# Shaping a minibinder against an Ascaridoidea PH domain-containing protein

An arginine on one strand of this PH domain-containing protein from Ascaridoidea offered a binder both a positive charge and a stretch of backbone for hydrogen bonding. The site continued across neighboring strands and loops to a long helix with a largely nonpolar face, and a 90-residue minibinder was modelled across both regions.

Target sequence: MLFAVMSMEGPLSKWTNVVHGWQYRWFVLSNEALCYYTSRDKMLKRQQRGCIRLRGAVIGIDAENTSLFTLTVDGKTFHMQGRDEKERDSWVRALEAVIHQCSGYYRPPAQSSAVNNLNAKIVEADKQLQNMISEVCRFTSPFQISTFLIVTYSLTNKESLSLD

Starting binder sequence: MKATMLMIVTNSDGRTASAELDFEVDSADEFVEAGLLLLDSAQQSLDADPYPSLDIDLEKKVITATAINEFEDEDGNERQLILDIVITRD

Folding the sequences together gives this model.
């Protein structure tokens, strides 16, 4: 009953990879997951691109880039960006509510040390994969330079960046 | 037990890169569980559709998967990034 009031959907910009950078995705928030599609039409056809489990997820907010937020779960960090701070805060509020509801009954089960250590391996694998993608796509896309500047500027620069 | 994930990325123009990652698991069930988590993360790092090809062979102690990301190069030609993953254990 309470879980039904936490559904939300709509477009957000999502970081994809070093070649394609930020792309709009249609996100659908459910009682336990944030799933995304390449468009609303794909969502209506149930052609899902990906899904982020919210049980145990941690939201990150950057005070400098007020349109940006992150979700970290299972060692993977997903970056999303609203059109402005109000849209970002609306999504963050909805996500906090769902994560709280999902995680309120959750006690981490005892797991093997191998599974518990997997988060560091996921971070390492993502780094290796992004380097490989950059290597095989060198001289392929001008977006790579623009993407690098935007990501570097957003993550390291303390001034806000307007995307008018 | 010791396990290894080999990742190979191929651009459709023939350029390739590869990397290996070692990890440890305590059982065959944990091998499959950890392998699927690593595959899910890699698919999302490539920003690809869900794996069109994924096979788990418990007898050979290997998991294989292939994912594809399509893009357009500077000249407007359609290209592919192909990710092949082989996860093995001892």
């Amino acid at each position: 009953m309470l879980f039904a009031v936490m559904s939300m959907e709509g477009p957000l910009s999502k970081w994809t990879n070093v070649v394609h950078g930020w792309q709009y995705r249609w996100f659908v928030l459910s009682n336990e997951a944030l799933c995304y599609y390449t468009s609303r039409d794909k969502m209506l056809k149930r052609q899902q691109r990906g899904c982020i489990r919210l049980r145990g997820a941690v939201i990150g907010i950057d005070a400098e880039n007020t349109s940006l937020f992150t979700l970290t779960v299972d060692g993977k960090t997903f970056h999303m960006q609203g059109r402005d701070e109000k849209e970002r805060d609306s999504w963050v509020r909805a996500l906090e509510a769902v994560i709280h509801q999902c995680s309120g009954y959750y006690r981490p089960p005892a797991q093997s040390s191998a599974v518990n250590n997997l988060n560091a391996k996921i971070v390492e694998a993502d780094k290796q994969l992004q380097n490989m993608i950059s290597e095989v796509c060198r001289f392929t896309s001008p977006f790579q330079i623009s993407t690098f500047l935007i990501v570097t500027y957003s993550l390291t620069n303390k001034e806000s960046l307007s995307l008018d | 037990m010791k396990a290894t994930m080999l990742m190979i990325v191929t651009n459709s123009d023939g350029r390739t890169a590869s990397a290996e990652l070692d990890f440890e698991v305590d059982s065959a069930d944990e091998f499959v569980e950890a392998g699927l988590l690593l595959l899910d993360s890699a698919q999302q790092s490539l920003d690809a559709d869900p794996y069109p090809s994924l096979d788990i062979d418990l007898e050979k102690k290997v998991i294989t998967a292939t994912a594809i990301n399509e893009f357009e190069d500077e000249d407007g030609n359609e290209r592919q990034l192909i990710l092949d993953i082989v996860i093995t254990r001892d």

All structures here were computed, and every reported effect reflects how a predicted interface was rated, with nothing measured. Each variant was built on the best design so far, called the parent sequence, and compared with it. Mutations always refer to the binder.

## The loop facing target Arg49

The first variant carried Asp47Met, and predicted binding went down. In the loop after the binder's first helix, Asp47 had formed salt bridges with target Arg25 and Arg49. Methionine still lay against target Thr16 and kept the backbone hydrogen bond to Arg49, but had no charge to offer the arginines, which probably explained the decline. Binder Gln44 also lost its hydrogen bond to the backbone of target Cys51.

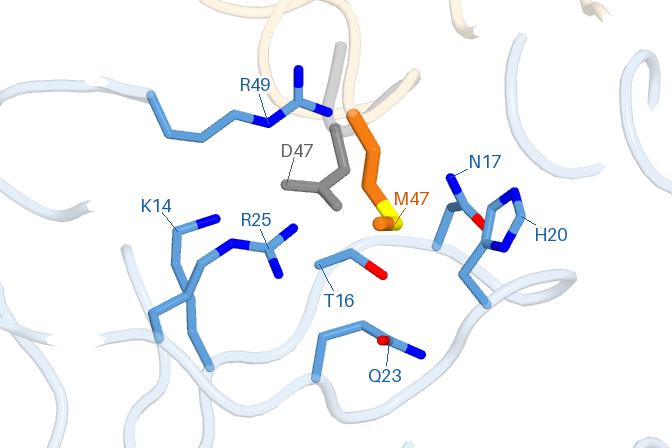
Asp47Met near target Thr16, Arg25 and Arg49, with the old side chain gray, the new one orange and target residues blue, as in the other close-ups. The close-ups each come from a single predicted structure, whose polar contacts are dashed; some don't hold up in repeat predictions, and the text doesn't count them.

With Glu24Gln and Ala48Lys together, the complex was predicted to be less stable. Position 24, on the second strand, only grazed target Ala114 in either form. Lys48 gained a backbone hydrogen bond to target Arg49, but binder Gln44 again lost its bond to Cys51, and binder Arg15 sat near the like charge of target Arg138. Adding a lysine beside an arginine may have been unfavorable, although neither mutation was tested alone.

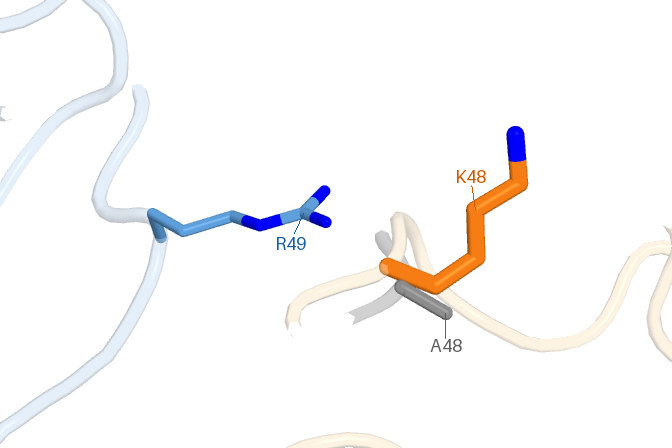
Ala48Lys beside target Arg49.

## The helix face and its neighboring loops

Ile8Thr and Leu38Phe on the binder raised predicted binding above that of the parent sequence. Position 8, on the first strand, had no stable target contact before or after. On the first helix, Leu38 had touched target Leu118 and Ile122, and phenylalanine extended that reach to Lys121 and Ala125. Binder Ser45 and Asp47 gained hydrogen bonds to target Asn17 and His20, respectively, while Leu37 slipped off Leu118 and Ser41 off Ile122.

The broad ring plausibly covered the target helix better, but the gain belonged to the pair. Both mutations entered the parent sequence.

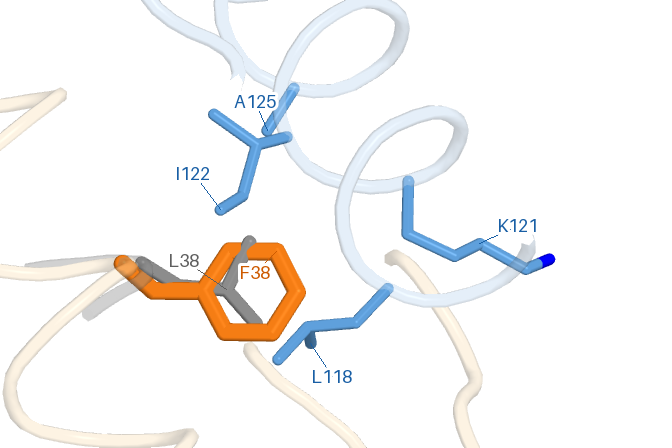
Leu38Phe against target Leu118, Lys121, Ile122 and Ala125.

For Leu81Lys, predicted binding fell sharply. Leu81, on the fifth strand, had rested against target Cys137. Lysine kept that contact, reached Ile133 and hydrogen-bonded to His20, but binder Asp47 lost its own bond to His20, and binder Ala34 and Phe38 came away from Leu118. Placing a charge among nonpolar residues likely cost more than the new contacts repaid.

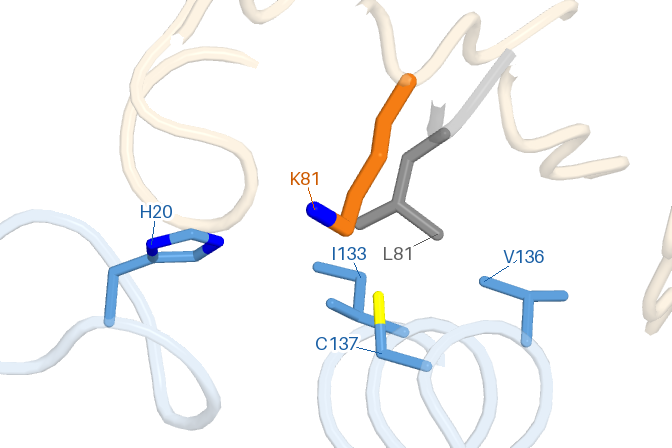
Leu81Lys among target His20, Ile133, Val136 and Cys137.

Once the binder acquired Ser45Tyr, the complex was expected to be far less stable. Ser45, on the first helix, had hydrogen-bonded to target Lys76 and Asp126, bonded through its backbone to Asn17 and nestled against Leu129. The variant could not be placed reliably on the target, so its contacts were unknown. Tyrosine retains a hydroxyl but carries it on a bulky ring, which probably did not fit this junction.

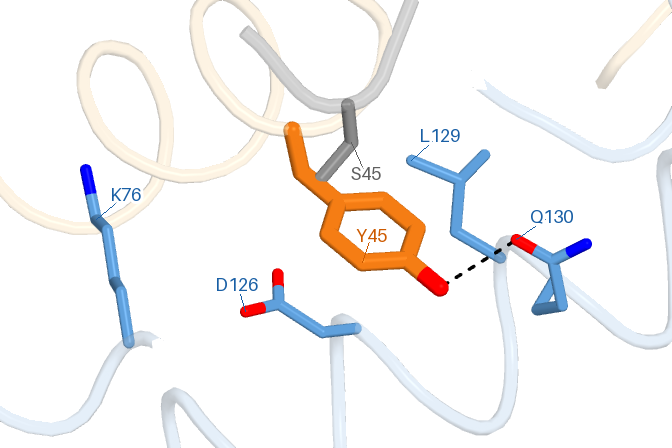
Ser45Tyr near target Lys76, Asp126, Leu129 and Gln130.

Phe71Ala left predicted binding below that of the parent sequence. From the fourth strand, the phenylalanine had spanned target Val19, His20 and Cys137, whereas alanine touched only His20. Binder Ser45 also lost contact with Leu129, and Asp47 its hydrogen bond to His20. A large side chain seemed useful for bridging the target's loop and helix.

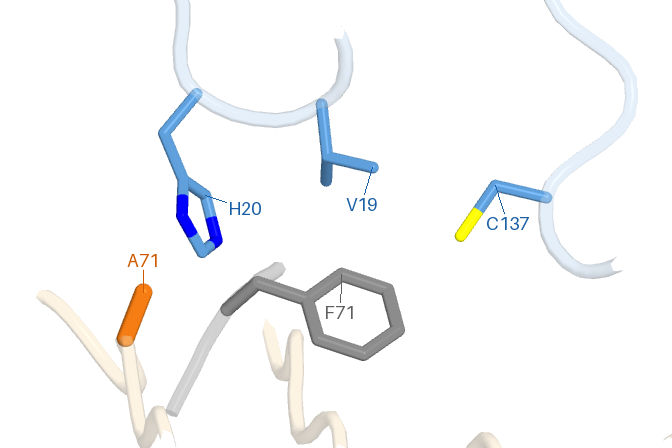
Phe71Ala beside target Val19, His20 and Cys137.

With Asp22Asn, predicted binding stayed put. This second-strand residue hydrogen-bonded to target Lys121 through its backbone, and asparagine did the same. The side chain's charge apparently contributed little.

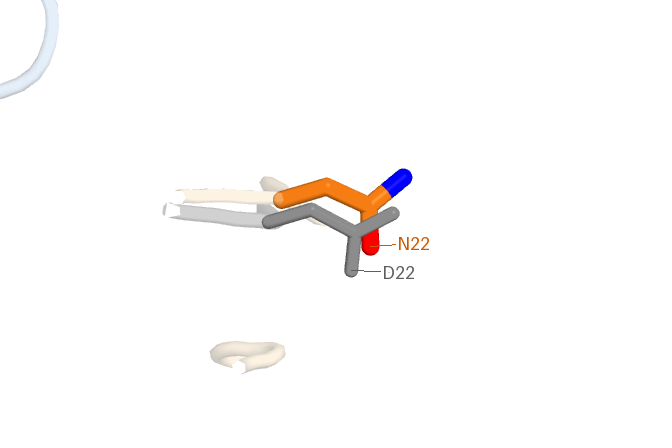
Asp22Asn, with no target residue near enough to be drawn.

Given Val9His and Leu37Val, the modelled complex was much less stable. Val9, on the first strand, had leaned on target Met132, and Leu37, on the first helix, on target Asp74. No dependable binding arrangement emerged for the variant. A larger, polar histidine may have suited the methionine poorly, or valine, which is shorter and less comfortable in helices, may have been the problem.

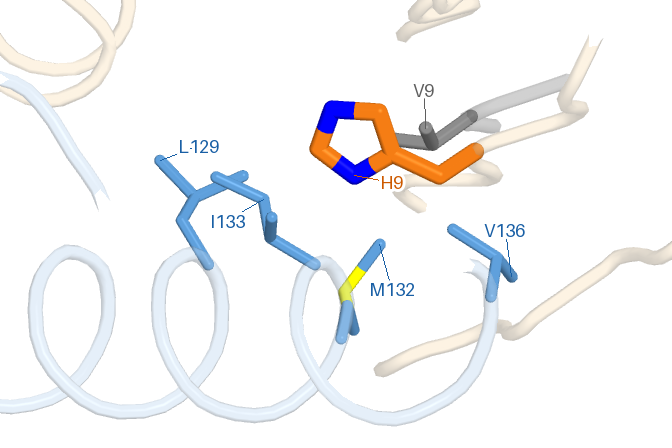
Val9His facing target Leu129, Met132, Ile133 and Val136.

Leu46Thr on the binder lowered predicted binding. Leu46, at the end of the first helix, had touched target Ile133 and made a backbone hydrogen bond to Asn17. Threonine kept only the Ile133 contact. Binder Met7 gained Leu129, but Met7 and Ala19 left Met132, and Phe38 left Ala125. The shorter, more polar side chain may have changed how the whole binder sat.

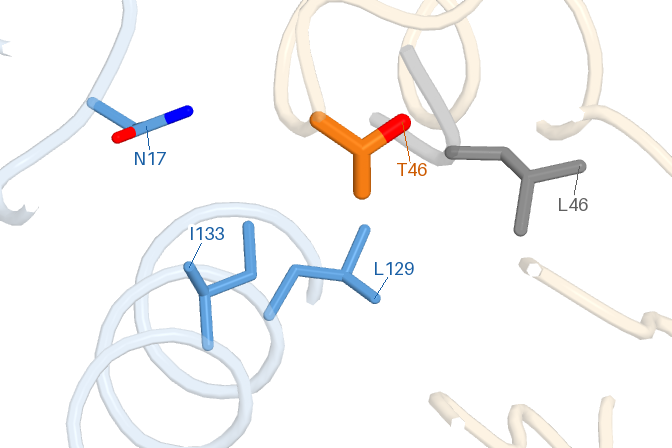
Leu46Thr near target Asn17, Leu129 and Ile133.

## The binder's strands and helix along the site

Glu70Asn left predicted binding about where it was. Glu70, on the fourth strand, had made a backbone hydrogen bond to target His20, while asparagine merely brushed that residue. Neither the bond nor the negative charge appeared essential.

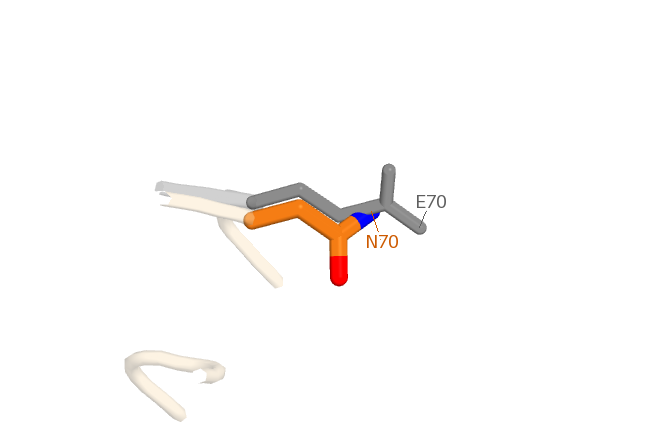
Glu70Asn, with no target residue within drawing range.

With Val62Ile, the complex was predicted to be about as stable as before. Neither residue at this fourth-strand position made lasting contact with the target, so the extra carbon had little obvious chance to affect the interface.

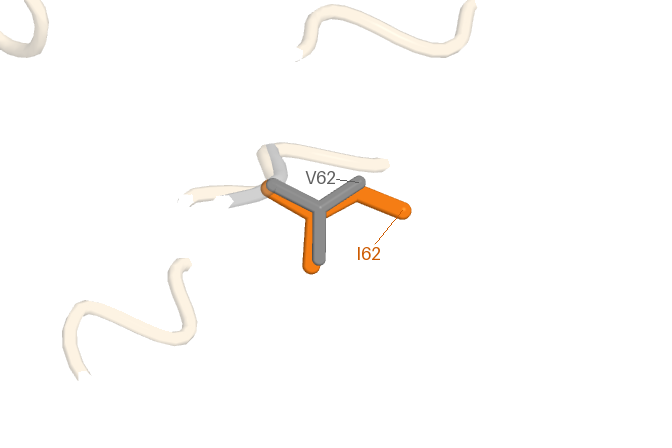
Val62Ile, shown without target residues because none lies close enough.

Leu21Asp on the binder improved predicted binding over the parent sequence. Leu21, on the second strand, had lain across target Lys121, Glu124 and Ala125. Aspartate traded that packing for a salt bridge with Lys121, although it sat near the like charge of Glu124. Binder Met7 also picked up Leu129, and binder Asn69 settled against His20. Charge pairing seemed to suit this polar flank of the helix better than a nonpolar cover, and Asp21 was carried forward.

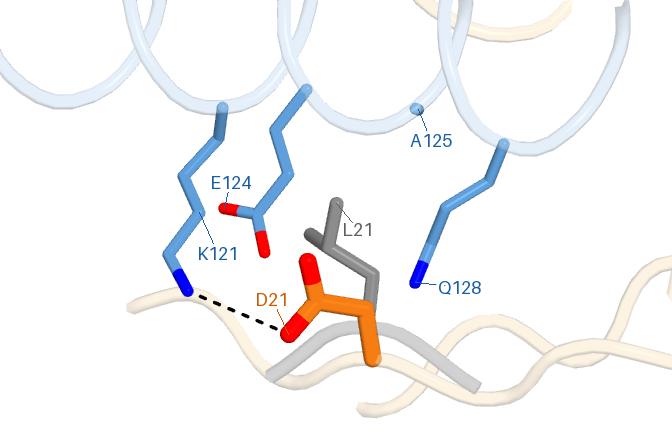
Leu21Asp beside target Lys121, Glu124, Ala125 and Gln128.

For Gln44Val with Leu46Val, predicted binding dropped steeply. On the first helix, Gln44 had hydrogen-bonded to target Tyr36 and the backbone of Cys51 while touching Phe78, and Leu46 had engaged Asn17 and Ile133. The variant's position on the target was too uncertain to interpret. Valine cannot supply glutamine's side-chain hydrogen bonds, and its branching near the backbone tends to disfavor helices, so either mutation could have contributed.

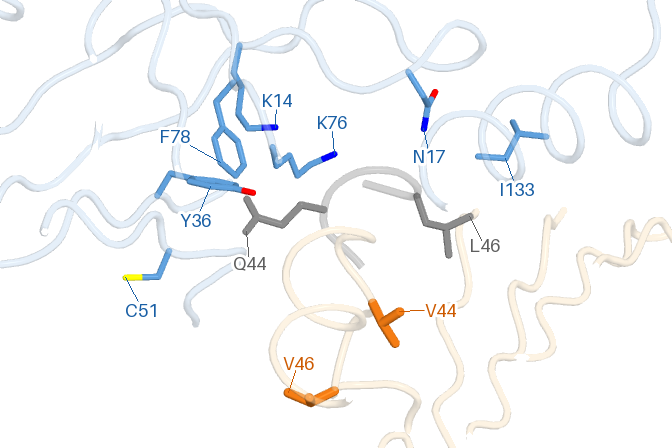
Gln44Val and Leu46Val laid onto the parent's pose, near target Asn17, Tyr36, Cys51, Phe78 and Ile133.

When the binder acquired Asn69Ser, the predicted complex became much more stable. Asn69, on the fourth strand, had pressed against target His20 and hydrogen-bonded to it, whereas serine scarcely reached it. Elsewhere, binder Gln44 gained packing against Tyr36, Leu81 reached Ile133, and Asp21 no longer sat close to Glu124. The smaller residue may have let the binder settle better, though the contacts did not clearly explain so large a gain. Ser69 joined the parent sequence.

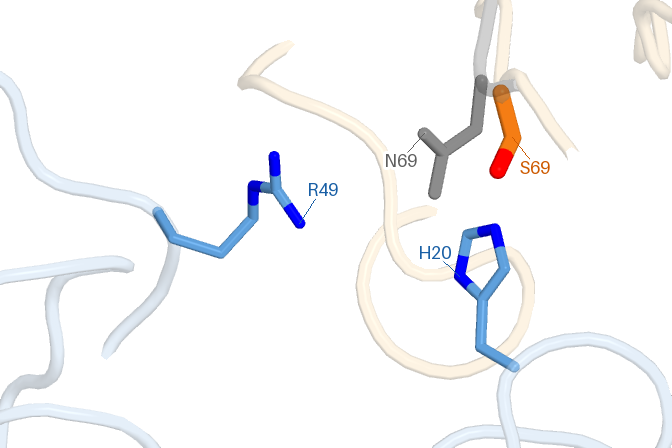
Asn69Ser near target His20 and Arg49.

## The interface rim and the central contacts

Glu74Met on the binder kept predicted binding level with the parent sequence. This loop glutamate had touched target Phe139, but methionine found no consistent partner, despite being nonpolar. Binder Arg15 lost a hydrogen bond to the backbone of Val136, and Leu81 lost Ile133, without evident cost.

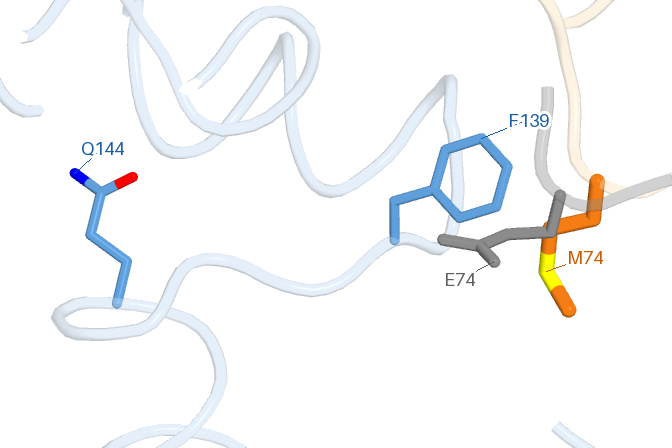
Glu74Met near target Phe139 and Gln144.

For Met7Tyr with Leu81Glu, predicted binding went down heavily. Met7, on the first strand, had fitted against target Ala125, Leu129 and Met132, and Leu81 against Ile133 and Cys137. The prediction offered no trustworthy placement for the variant. Glutamate put a charge at position 81, as lysine had earlier, but the rigid tyrosine could also have crowded the target helix, and their effects could not be separated.

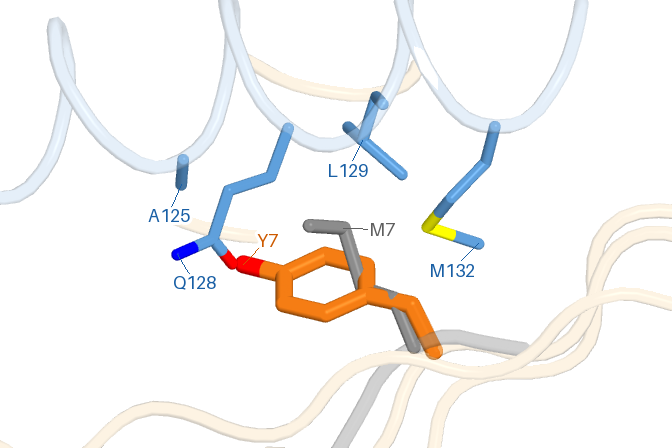
Met7Tyr facing target Ala125, Gln128, Leu129 and Met132.

With Asp75Ser, the complex was expected to remain about as stable. Neither side chain at this loop position held a contact with the target, consistent with its charge mattering little.

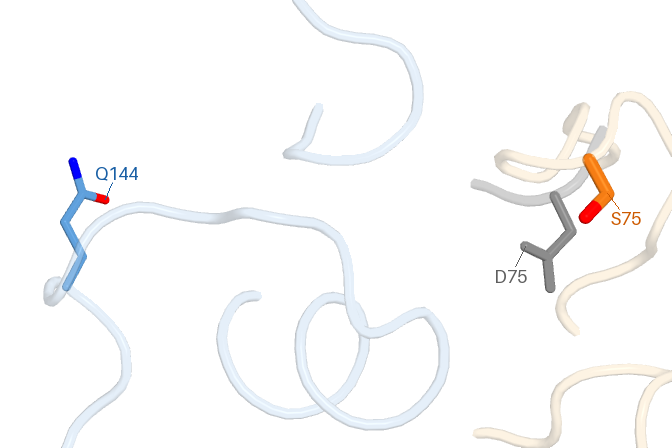
Asp75Ser near target Gln144.

Asp47Gln and Glu70Leu on the binder put predicted binding far below that of the parent sequence. Asp47 had paired with target Arg25 and Arg49, hydrogen-bonded to His20 and touched Thr16, while Glu70 had bonded to His20 through its backbone. The variant's contacts could not be read with confidence. The earlier results with Asp47Met and Glu70Asn made the loss of Asp47's charge the likelier cause, but leucine at position 70 was never tested alone.

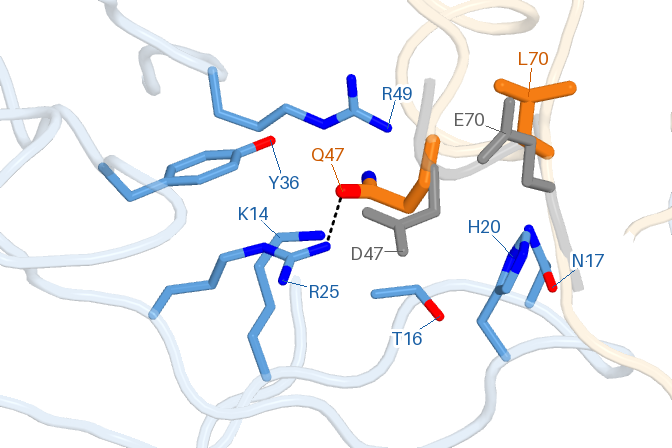
Asp47Gln and Glu70Leu near target Thr16, His20, Arg25 and Arg49.

## What the predictions favor at this site

The best design carried Ile8Thr, Leu21Asp, Leu38Phe and Asn69Ser. Its interface was modelled with confidence, and its predicted binding was far better than that of the starting binder.

Final binder sequence: MKATMLMTVTNSDGRTASAEDDFEVDSADEFVEAGLLFLDSAQQSLDADPYPSLDIDLEKKVITATAISEFEDEDGNERQLILDIVITRD

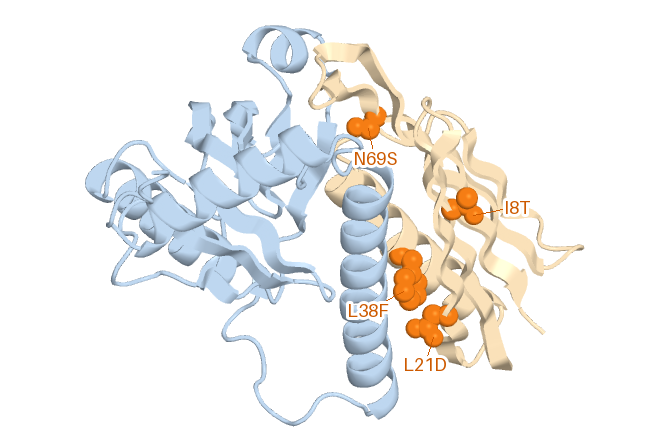
The whole final complex, with the target pale blue, the binder pale orange and side chains that differ from the start as orange spheres.

On the target's strands, the predictions favored charge pairing and hydrogen bonds. Binder Asp47 supplied a negative charge for Arg25 and Arg49, supported by binder Asp49, while Gln44 offered an amide to Tyr36 and the Cys51 backbone. Position 45 suited a small, polar side chain that could reach target Lys76 and Asp126.

Along the target helix, they favored nonpolar coverage: binder Met7 and Val9 around Met132, Leu46 and Leu81 at Ile133, and the large Phe71 between Val19 and Cys137. Phe38 covered the stretch from Leu118 to Ala125, though it was only tested alongside Thr8. On the helix's charged flank, aspartate was preferred to leucine at binder position 21, opposite Lys121. Near target His20, serine was preferred to asparagine at position 69, despite making less contact.

Binder positions 22, 62, 70, 74 and 75 tolerated the single mutations tried. The predictions argued against neutralizing Asp47, putting a bulky ring at position 45, shortening Leu46 or Phe71, and placing a charge at position 81.